The target is an HTH hxlR-type domain-containing protein from Halobacteriales.

Target sequence: MHSAVDEVVCPKRSLEILDYLSEHDESNFSTIEDAVPTSSDVVTERLETLQEYGLVEREERSSRNVRYSLTQDGETFLTHLEEVDEFLQNSRGD

Starting binder sequence: MLFGSLRSFLKRLIRKLRRVDPELAEKLQDLYNEYTGGDDDDDDDDDDDDDGDDDTNKELFRAFVELIAENNPELGALFEALIDAIS

Backbone model:
Amino acid sequence: MHSAVDEVVCPKRSLEILDYLSEHDESNFSTIEDAVPTSSDVVTERLETLQEYGLVEREERSSRNVRYSLTQDGETFLTHLEEVDEFLQNSRGD
Amino acid sequence: MLFGSLRSFLKRLIRKLRRVDPELAEKLQDLYNEYTGGDDDDDDDDDDDDDGDDDTNKELFRAFVELIAENNPELGALFEALIDAIS
């Protein structure tokens, strides 16, 4: 029952791309590829999958000007990841 | 906040969990080592073309979430919220 989350968090470079986009308002493909060193085919596949699940949006302003950014759902998803990290950091058990 | 790969996230989770629930952290470390080839010193050659196999990462993640839910329901609830956030 975790197939959507599995396709977002488990594939190589998928979380790194999401994390990069969370720190940048919008990015073109070459900028993402430079930040997340892997093959262009992997970056393409990851962006397509993240778009499919509604976490990333692709805006084609022209044939040479395509931008990627997080959707609201994508930002919400990363907020949940941060909550896990903050729970562990802010636990009073330490 | 940089999360990195799934495996980097899981390693960081285990490290932080040792302060909160050390018994669970040890169980998770053992599980992680079982799926990734043990706890000997990795040189950085096990991920030279990728961060591991996608199928292995899916099995690891599923096993992690299940073990967390069984042993720390509060943390398990946070993972359920994460899972539910994707439509």

All structures and binding outcomes described here are computed predictions, not measurements.

## Candidate 1: Phe3Leu + Leu13Phe

The binder's Phe3 rests against target Leu81 and Glu82, and its Leu13 against target Leu88. The candidate ranks level with the starting design, which remains the baseline. Leu3 keeps only a backbone hydrogen bond to target Asp19, while Phe13 adds target Val84, so a loss and a gain may cancel.

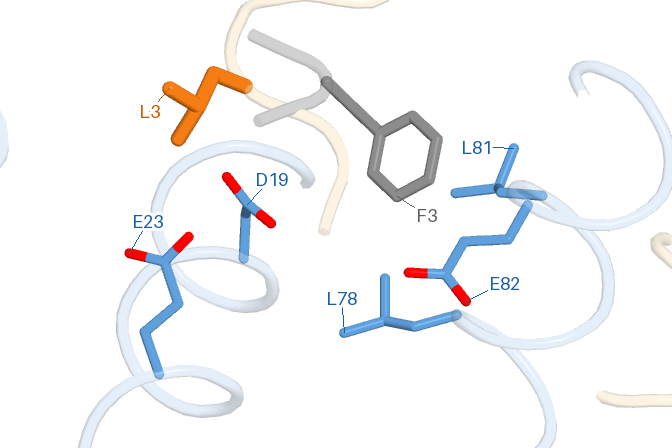
Phe3Leu near target Asp19, Leu81 and Glu82, with the old side chain gray, the new one orange and target residues blue. Here and below, any dashes link polar atoms that lie close in one sampled model; the text goes by what most predictions agree on, which may be fewer bonds.

## Candidate 2: Val20Tyr + Ile86Val

Val20, in the binder's first helix, meets target Leu88 and Ser91. Near the binder's C-terminus, Ile86 sits among target Ala4, Val8, Tyr53, Leu55 and Phe77. The ranking is essentially unchanged, and neither substitution is kept. Tyr20 hydrogen-bonds to the target's Leu88 backbone, perhaps offsetting the smaller Val86, which reaches only target Ala4, Val5 and Phe77.

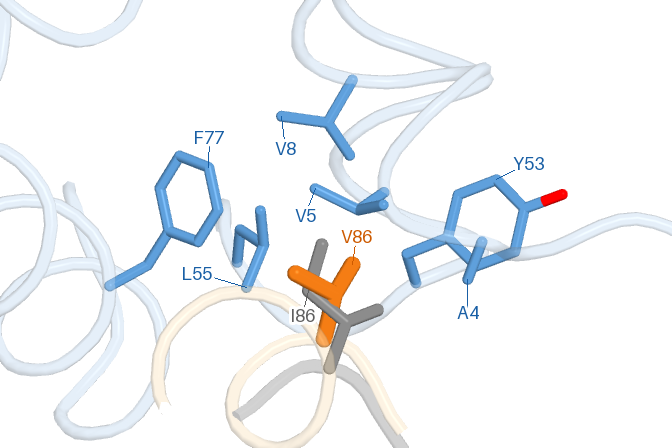
Ile86Val among target Ala4, Val5, Val8, Tyr53, Leu55 and Phe77.

## Candidate 3: Arg62Phe + Leu82Asn

Binder Arg62 forms a salt bridge with target Asp6, and Leu82, in the fourth helix, lies against target Phe77, His80 and Leu81. This pair ranks far worse and is dropped. No reliable bound arrangement emerges. Removing the charge pair or putting an amide in a largely nonpolar patch could each be responsible.

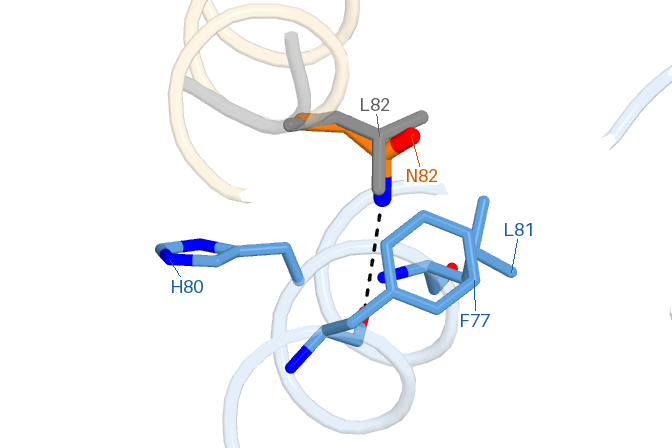
Leu82Asn beside target Phe77, His80 and Leu81.

## Candidate 4: Met1Leu + Glu74Ile

The binder's Met1 only grazes the target, while its Glu74 leans on target Phe87. With no real change in rank, the baseline stands. Leu1 stays peripheral and Ile74 meets the same ring, suggesting that extra hydrophobicity here offers little.

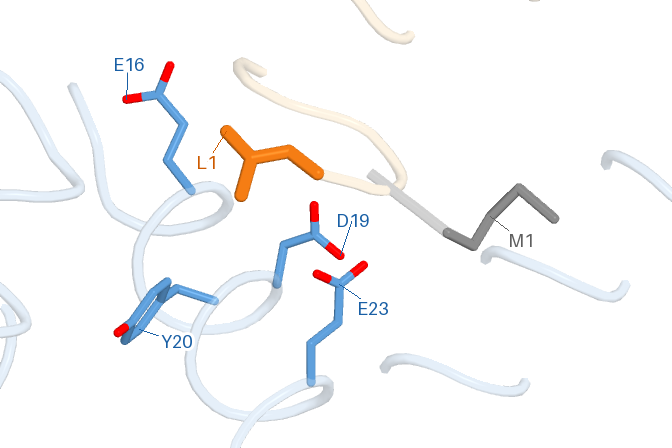
Met1Leu near target Asp19 and Glu23, with the old binder laid onto the new pose.

## Candidate 5: Asp54Tyr + Ala81Asn

Asp54, in the binder's third helix, contacts target Pro11, the Lys12 backbone and, through a salt bridge, Arg46. Binder Ala81 hardly reaches target His80. The candidate ranks better and becomes the baseline.

Tyr54 hydrogen-bonds to target Glu7 and covers Cys10 and Pro11, while binder Asp50 takes over the bridge to target Arg46. Asn81 settles against target His80. Both larger side chains plausibly fill unused space, though their contributions cannot be separated.

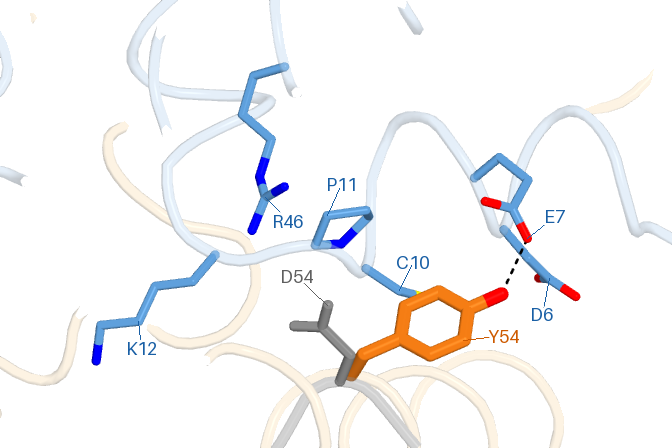
Asp54Tyr with target Glu7, Cys10, Pro11, Lys12 and Arg46.

## Candidate 6: Val20Ile + Leu75Glu

In this baseline, binder Val20 touches only target Ser91, and binder Leu75 only target Phe87. Together the substitutions rank better, and both are carried forward.

Ile20 adds target Leu88, Glu75 spans target Val84, Phe87 and Leu88, and binder Leu13 gains target Val84 and Asp85. Glutamate's methylenes can lie on a nonpolar surface while its charge stays solvated, which may help the binder sit more closely along this target helix.

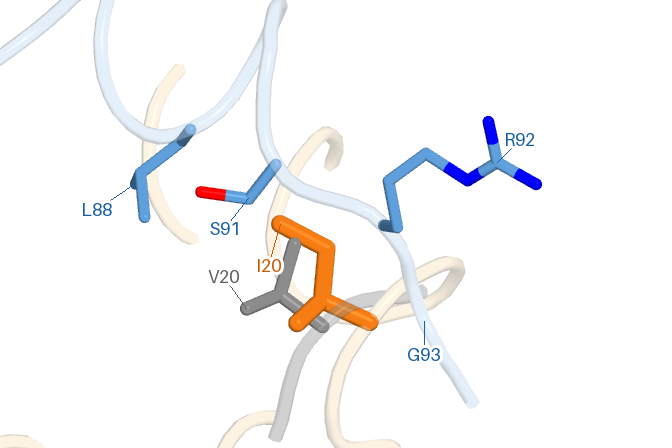
Val20Ile beside target Leu88, Ser91 and Arg92.

## Candidate 7: Asn81Ser + Ile83Ala

In the binder's fourth helix, Asn81 contacts target His80 and Ile83 contacts target Val5. Shortening both ranks worse, so the baseline holds. Ser81 and Ala83 scarcely reach those partners, and the lost packing probably outweighs small gains elsewhere.

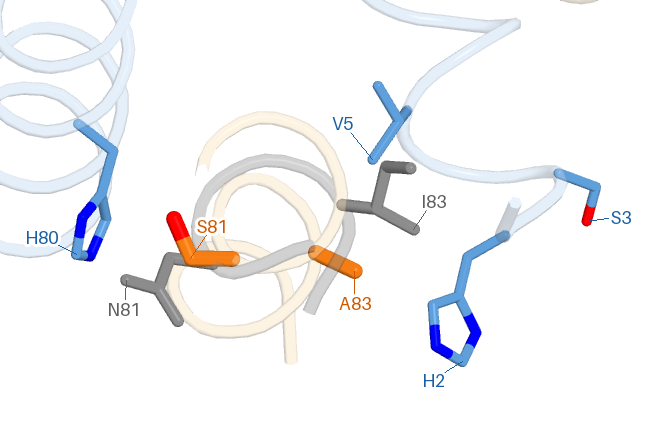
Ile83Ala and Asn81Ser near target Val5 and His80.

## Candidate 8: Leu13Tyr + Ile20Ala

Binder Leu13 lies across target Val84, Asp85 and Leu88, and binder Ile20 covers target Leu88 and Ser91. The result ranks far worse and is set aside. Ala20 makes no lasting contact, Tyr13 loses target Asp85, and binder Glu75 leaves target Val84 and Leu88. A ring at position 13 was tolerated in candidate 1, so the truncation or the added hydroxyl may matter more than bulk.

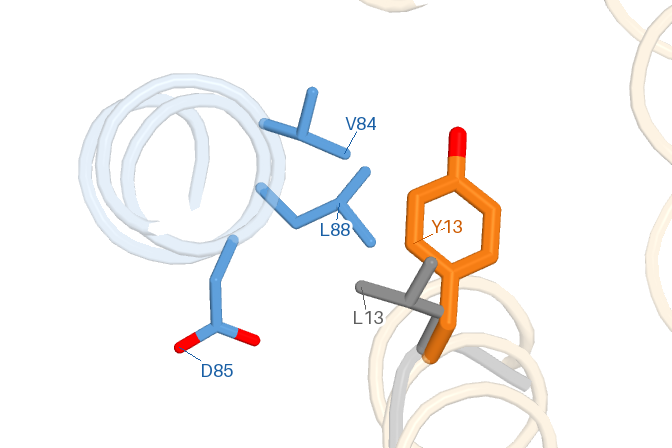
Leu13Tyr against target Val84, Asp85 and Leu88.

## Candidate 9: Lys58Arg + Ile86Val

Lys58, in the binder's third helix, touches target Asp6, while binder Ile86 occupies the nonpolar pocket around target Val8 and Phe77. This combination ranks better, making it the new baseline.

Arg58 hydrogen-bonds to target His2 and lies along Asp6 and Cys10. Val86 retains every pocket contact except target Leu55. The broad guanidinium group is the likelier source of the gain, although neither substitution is tested alone.

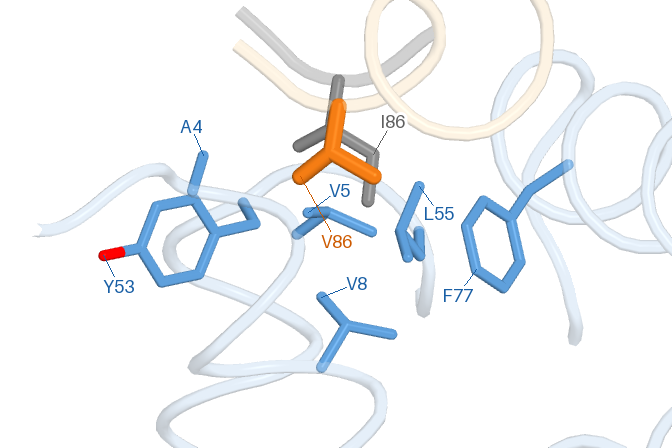
Ile86Val in the pocket of target Ala4, Val5, Val8, Tyr53, Leu55 and Phe77.

## Candidate 10: Met1Gln + Leu82Ile

The backbone of binder Met1 now hydrogen-bonds to target Glu23, and binder Leu82 still meets target Phe77, His80 and Leu81. The candidate ranks worse and is not kept. Gln1 loses the hydrogen bond. Ile82 adds target Val84, but binder Glu75 loses that residue, so branching nearer the backbone may disturb neighboring contacts.

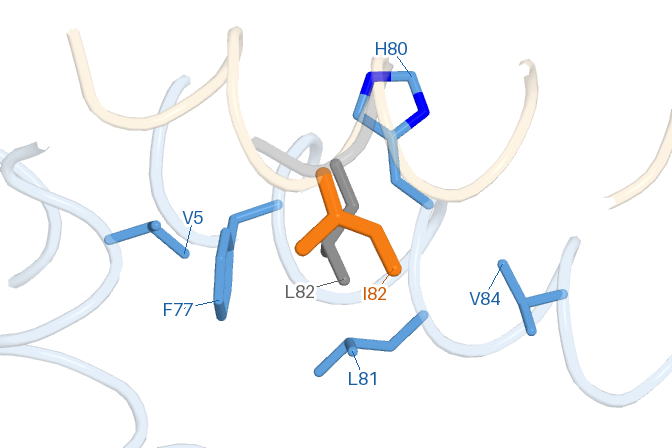
Leu82Ile with target Phe77, His80, Leu81 and Val84.

## Candidate 11: Gly4His + Glu75Leu

Binder Gly4 makes a backbone hydrogen bond to target Asp19, and binder Glu75 stretches over target Val84, Phe87 and Leu88. Replacing them ranks worse, leaving the baseline in place. Binder positions 3 and 4 both lose their bonds to target Asp19, perhaps because the loop relies on glycine's flexibility. Leu75 retains only target Phe87.

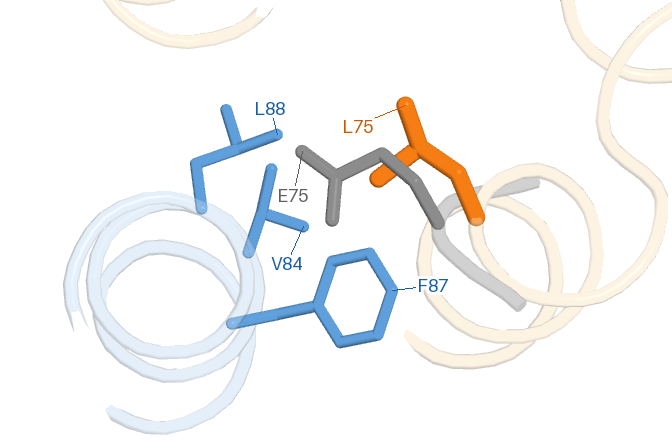
Glu75Leu beside target Val84, Phe87 and Leu88.

## Candidate 12: Leu31Ile + Glu75Leu

Leu31, in the binder's second helix, has no persistent target contact, whereas Glu75 meets target Val84, Phe87 and Leu88. This pairing ranks worse and is discarded. Ile31 remains off the interface, Leu75 keeps only target Phe87, and binder Leu13 loses target Val84 and Asp85. Position 75 is the likelier cause, though an internal effect of Ile31 is possible.

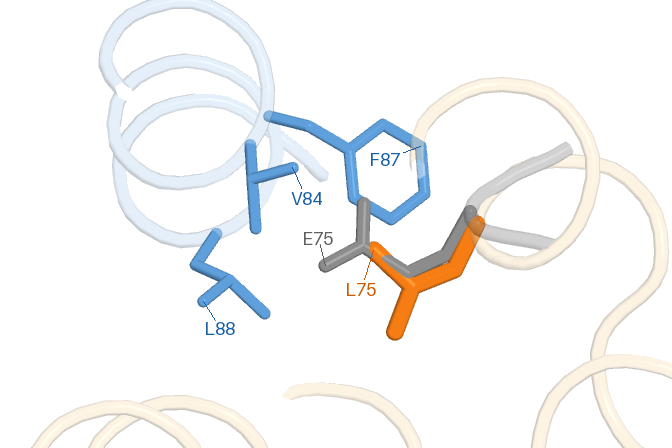
Glu75Leu facing target Val84, Phe87 and Leu88.

## Candidate 13: Ser5Tyr + Ser87Phe

Both serines sit in binder loops, Ser5 skimming target Leu15 and Glu16, and Ser87 skimming target Ala4 and Tyr53. The aromatic pair ranks far worse, and the serines stay. The complex cannot be modelled with confidence, so crowding by the rings is only a guess.

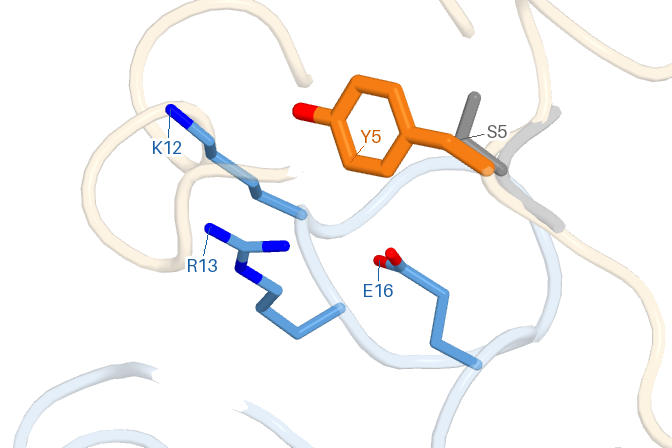
Ser5Tyr near target Lys12, Arg13 and Glu16, with the variant laid onto the earlier design's pose.

## Candidate 14: Asp50Ser + Glu75Asp

Asp50, in the binder's acidic loop, now only brushes target Lys12, while Glu75 lies over target Val84, Phe87 and Leu88. The candidate ranks far worse and goes no further. Ser50 has no stable partner, Asp75 touches only target Leu88, and binder Lys16 and Leu17 lose that same leucine. Aspartate keeps the charge but is shorter and less suited to helices, suggesting that charge alone is insufficient.

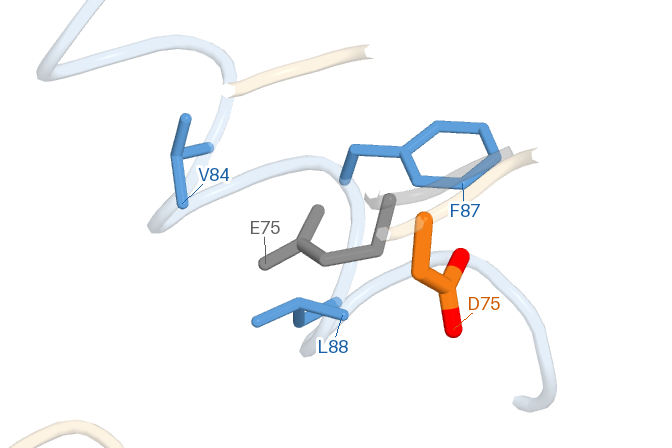
Glu75Asp near target Val84, Phe87 and Leu88.

## Candidate 15: Tyr54Lys + Val86Tyr

Binder Tyr54 covers target Glu7, Cys10 and Pro11, and binder Val86 nestles among target Ala4, Val5, Val8, Tyr53 and Phe77. The baseline stays, as this pair ranks far worse. Lys54 forms a salt bridge with target Glu7. Tyr86 makes backbone hydrogen bonds but leaves target Val5, Val8 and Tyr53 for Leu55 and His80. The ring seems too large for the original seat, and the new polar bonds apparently do not compensate.

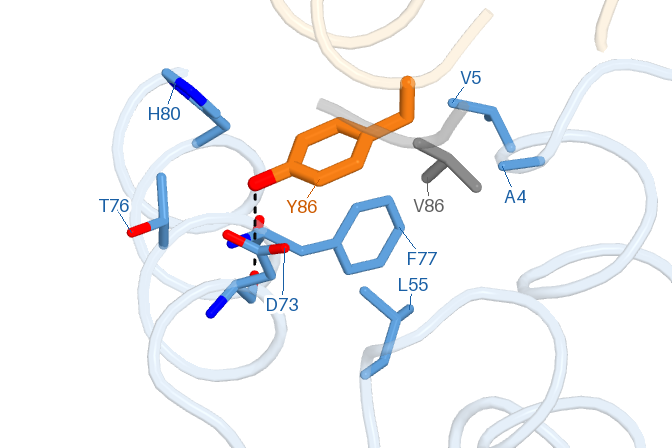
Val86Tyr with target Ala4, Leu55, Asp73, Phe77 and His80.

## Candidate 16: Arg12Leu + Leu82Val

Binder Arg12 forms a salt bridge with target Asp85, and binder Leu82 rests on target Phe77, His80 and Leu81. Ranking worse, the pair is dropped. Leu12 cannot pair with the acid, a plausible cost. Val82 keeps the same partners but presumably covers them less fully, and binder Gly4 loses its bond to target Asp19.

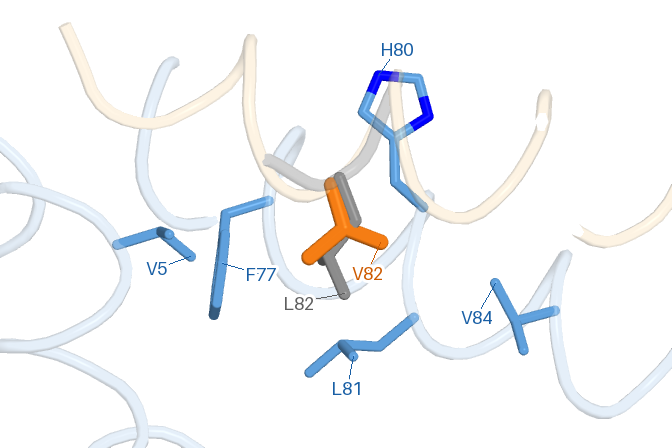
Leu82Val beside target Phe77, His80 and Leu81.

## Candidate 17: Ile20Tyr + Phe61Trp

Binder Ile20 contacts target Leu88 and Ser91, and Phe61, in the third helix, contacts target Val9. Enlarging both ranks far worse, and neither is adopted. Trp61 adds target Val5 and Cys10, but Tyr20 touches only target Arg92, and binder Lys16 loses target Leu88 and Gln89. Since Tyr20 was tolerated in candidate 2, the tryptophan or the changed surroundings may be at fault.

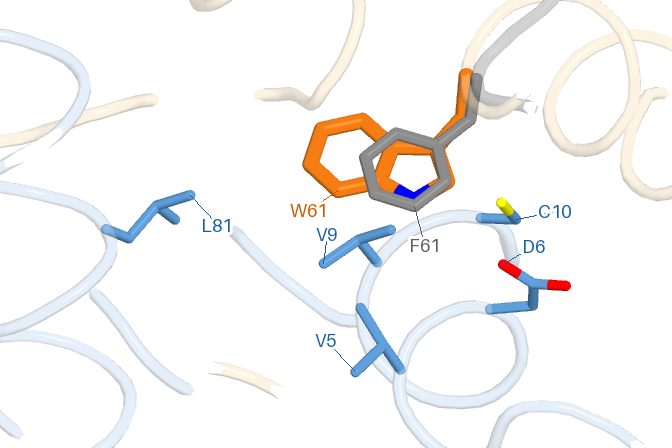
Phe61Trp against target Val5, Val9 and Cys10.

## Candidate 18: Asp48Glu + Glu75Leu

Asp48, in the binder's acidic loop, lightly touches target Val42, while Glu75 spans target Val84, Phe87 and Leu88. The outcome is a worse rank, with the baseline retained. Glu48 finds no steady partner, and Leu75 again meets only target Phe87. Three setbacks with different companion substitutions point to the loss of Glu75 as the shared cause.

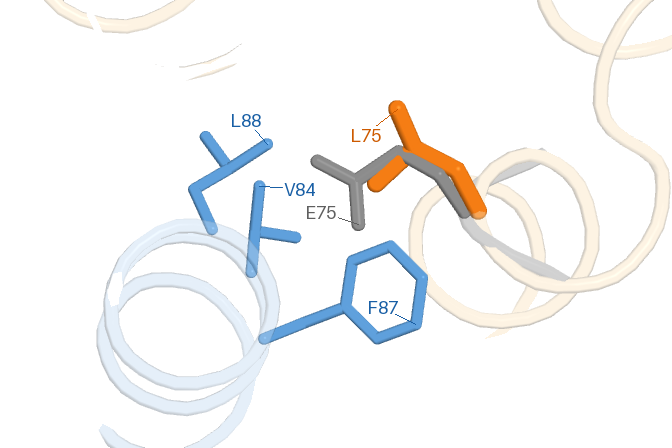
Glu75Leu alongside target Val84, Phe87 and Leu88.

## Candidate 19: Leu13Arg + Ala85Lys

Binder Leu13 sits on target Val84, Asp85 and Leu88, and binder Ala85 is at the fringe of target Phe77 and His80. The two cationic substitutions rank far worse and are not kept. Arg13 hydrogen-bonds to the target backbone but gives up Leu88, while Lys85 meets target His80 and binder Asn81 loses it. Burying a charge in place of leucine is a likely penalty.

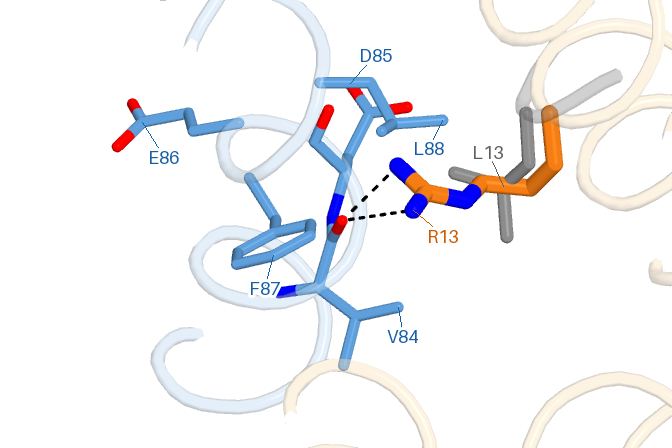
Leu13Arg near target Val84, Asp85 and Leu88.

## The resulting design

Candidate 9 is the best overall, ranking far better than the start, with a confidently predicted interface. It carries Val20Ile + Asp54Tyr + Lys58Arg + Leu75Glu + Ala81Asn + Ile86Val.

Final binder sequence: MLFGSLRSFLKRLIRKLRRIDPELAEKLQDLYNEYTGGDDDDDDDDDDDDDGDYDTNRELFRAFVELIAENNPEEGALFENLIDAVS

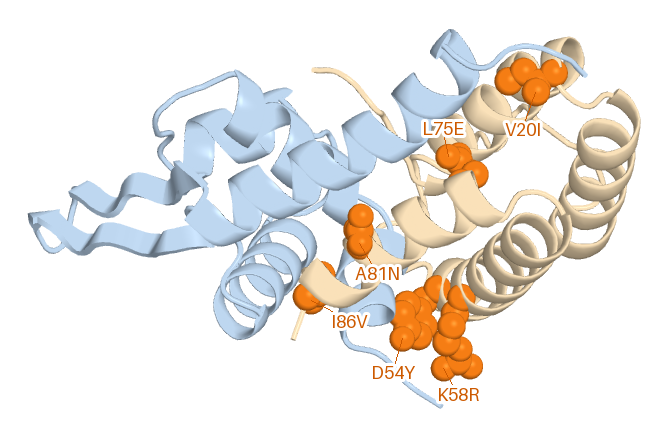
The final complex, with the target pale blue, the binder pale orange and side chains that differ from the start as orange spheres.

## What the target wants

Along the target helix bearing Val84, Phe87 and Leu88, the predictions favor medium-sized nonpolar side chains at binder positions 13 and 20, and glutamate at 75 over leucine or aspartate. Binder Arg12 and Lys16 complement target Asp85. Around target Phe77 and His80, the favored binder residues are Asn81, Leu82 and a compact aliphatic residue at 86, with Ile83 reaching target Val5.

At the target's N-terminal end, the predictions favor binder Tyr54 and Arg58, which combine broad surfaces with hydrogen bonds, supported by Phe61 on target Val9 and Arg62 opposite target Asp6. Binder Gly4 suits the loop beside target Asp19.

Because every substitution came in a pair, individual preferences remain inferences. The predictions argue against shortening contacting side chains, placing polar or charged groups at binder positions 13 and 82, and adding large rings at 5, 86 or 87. A new hydrogen bond or salt bridge is not expected to strengthen binding when it costs established nonpolar packing.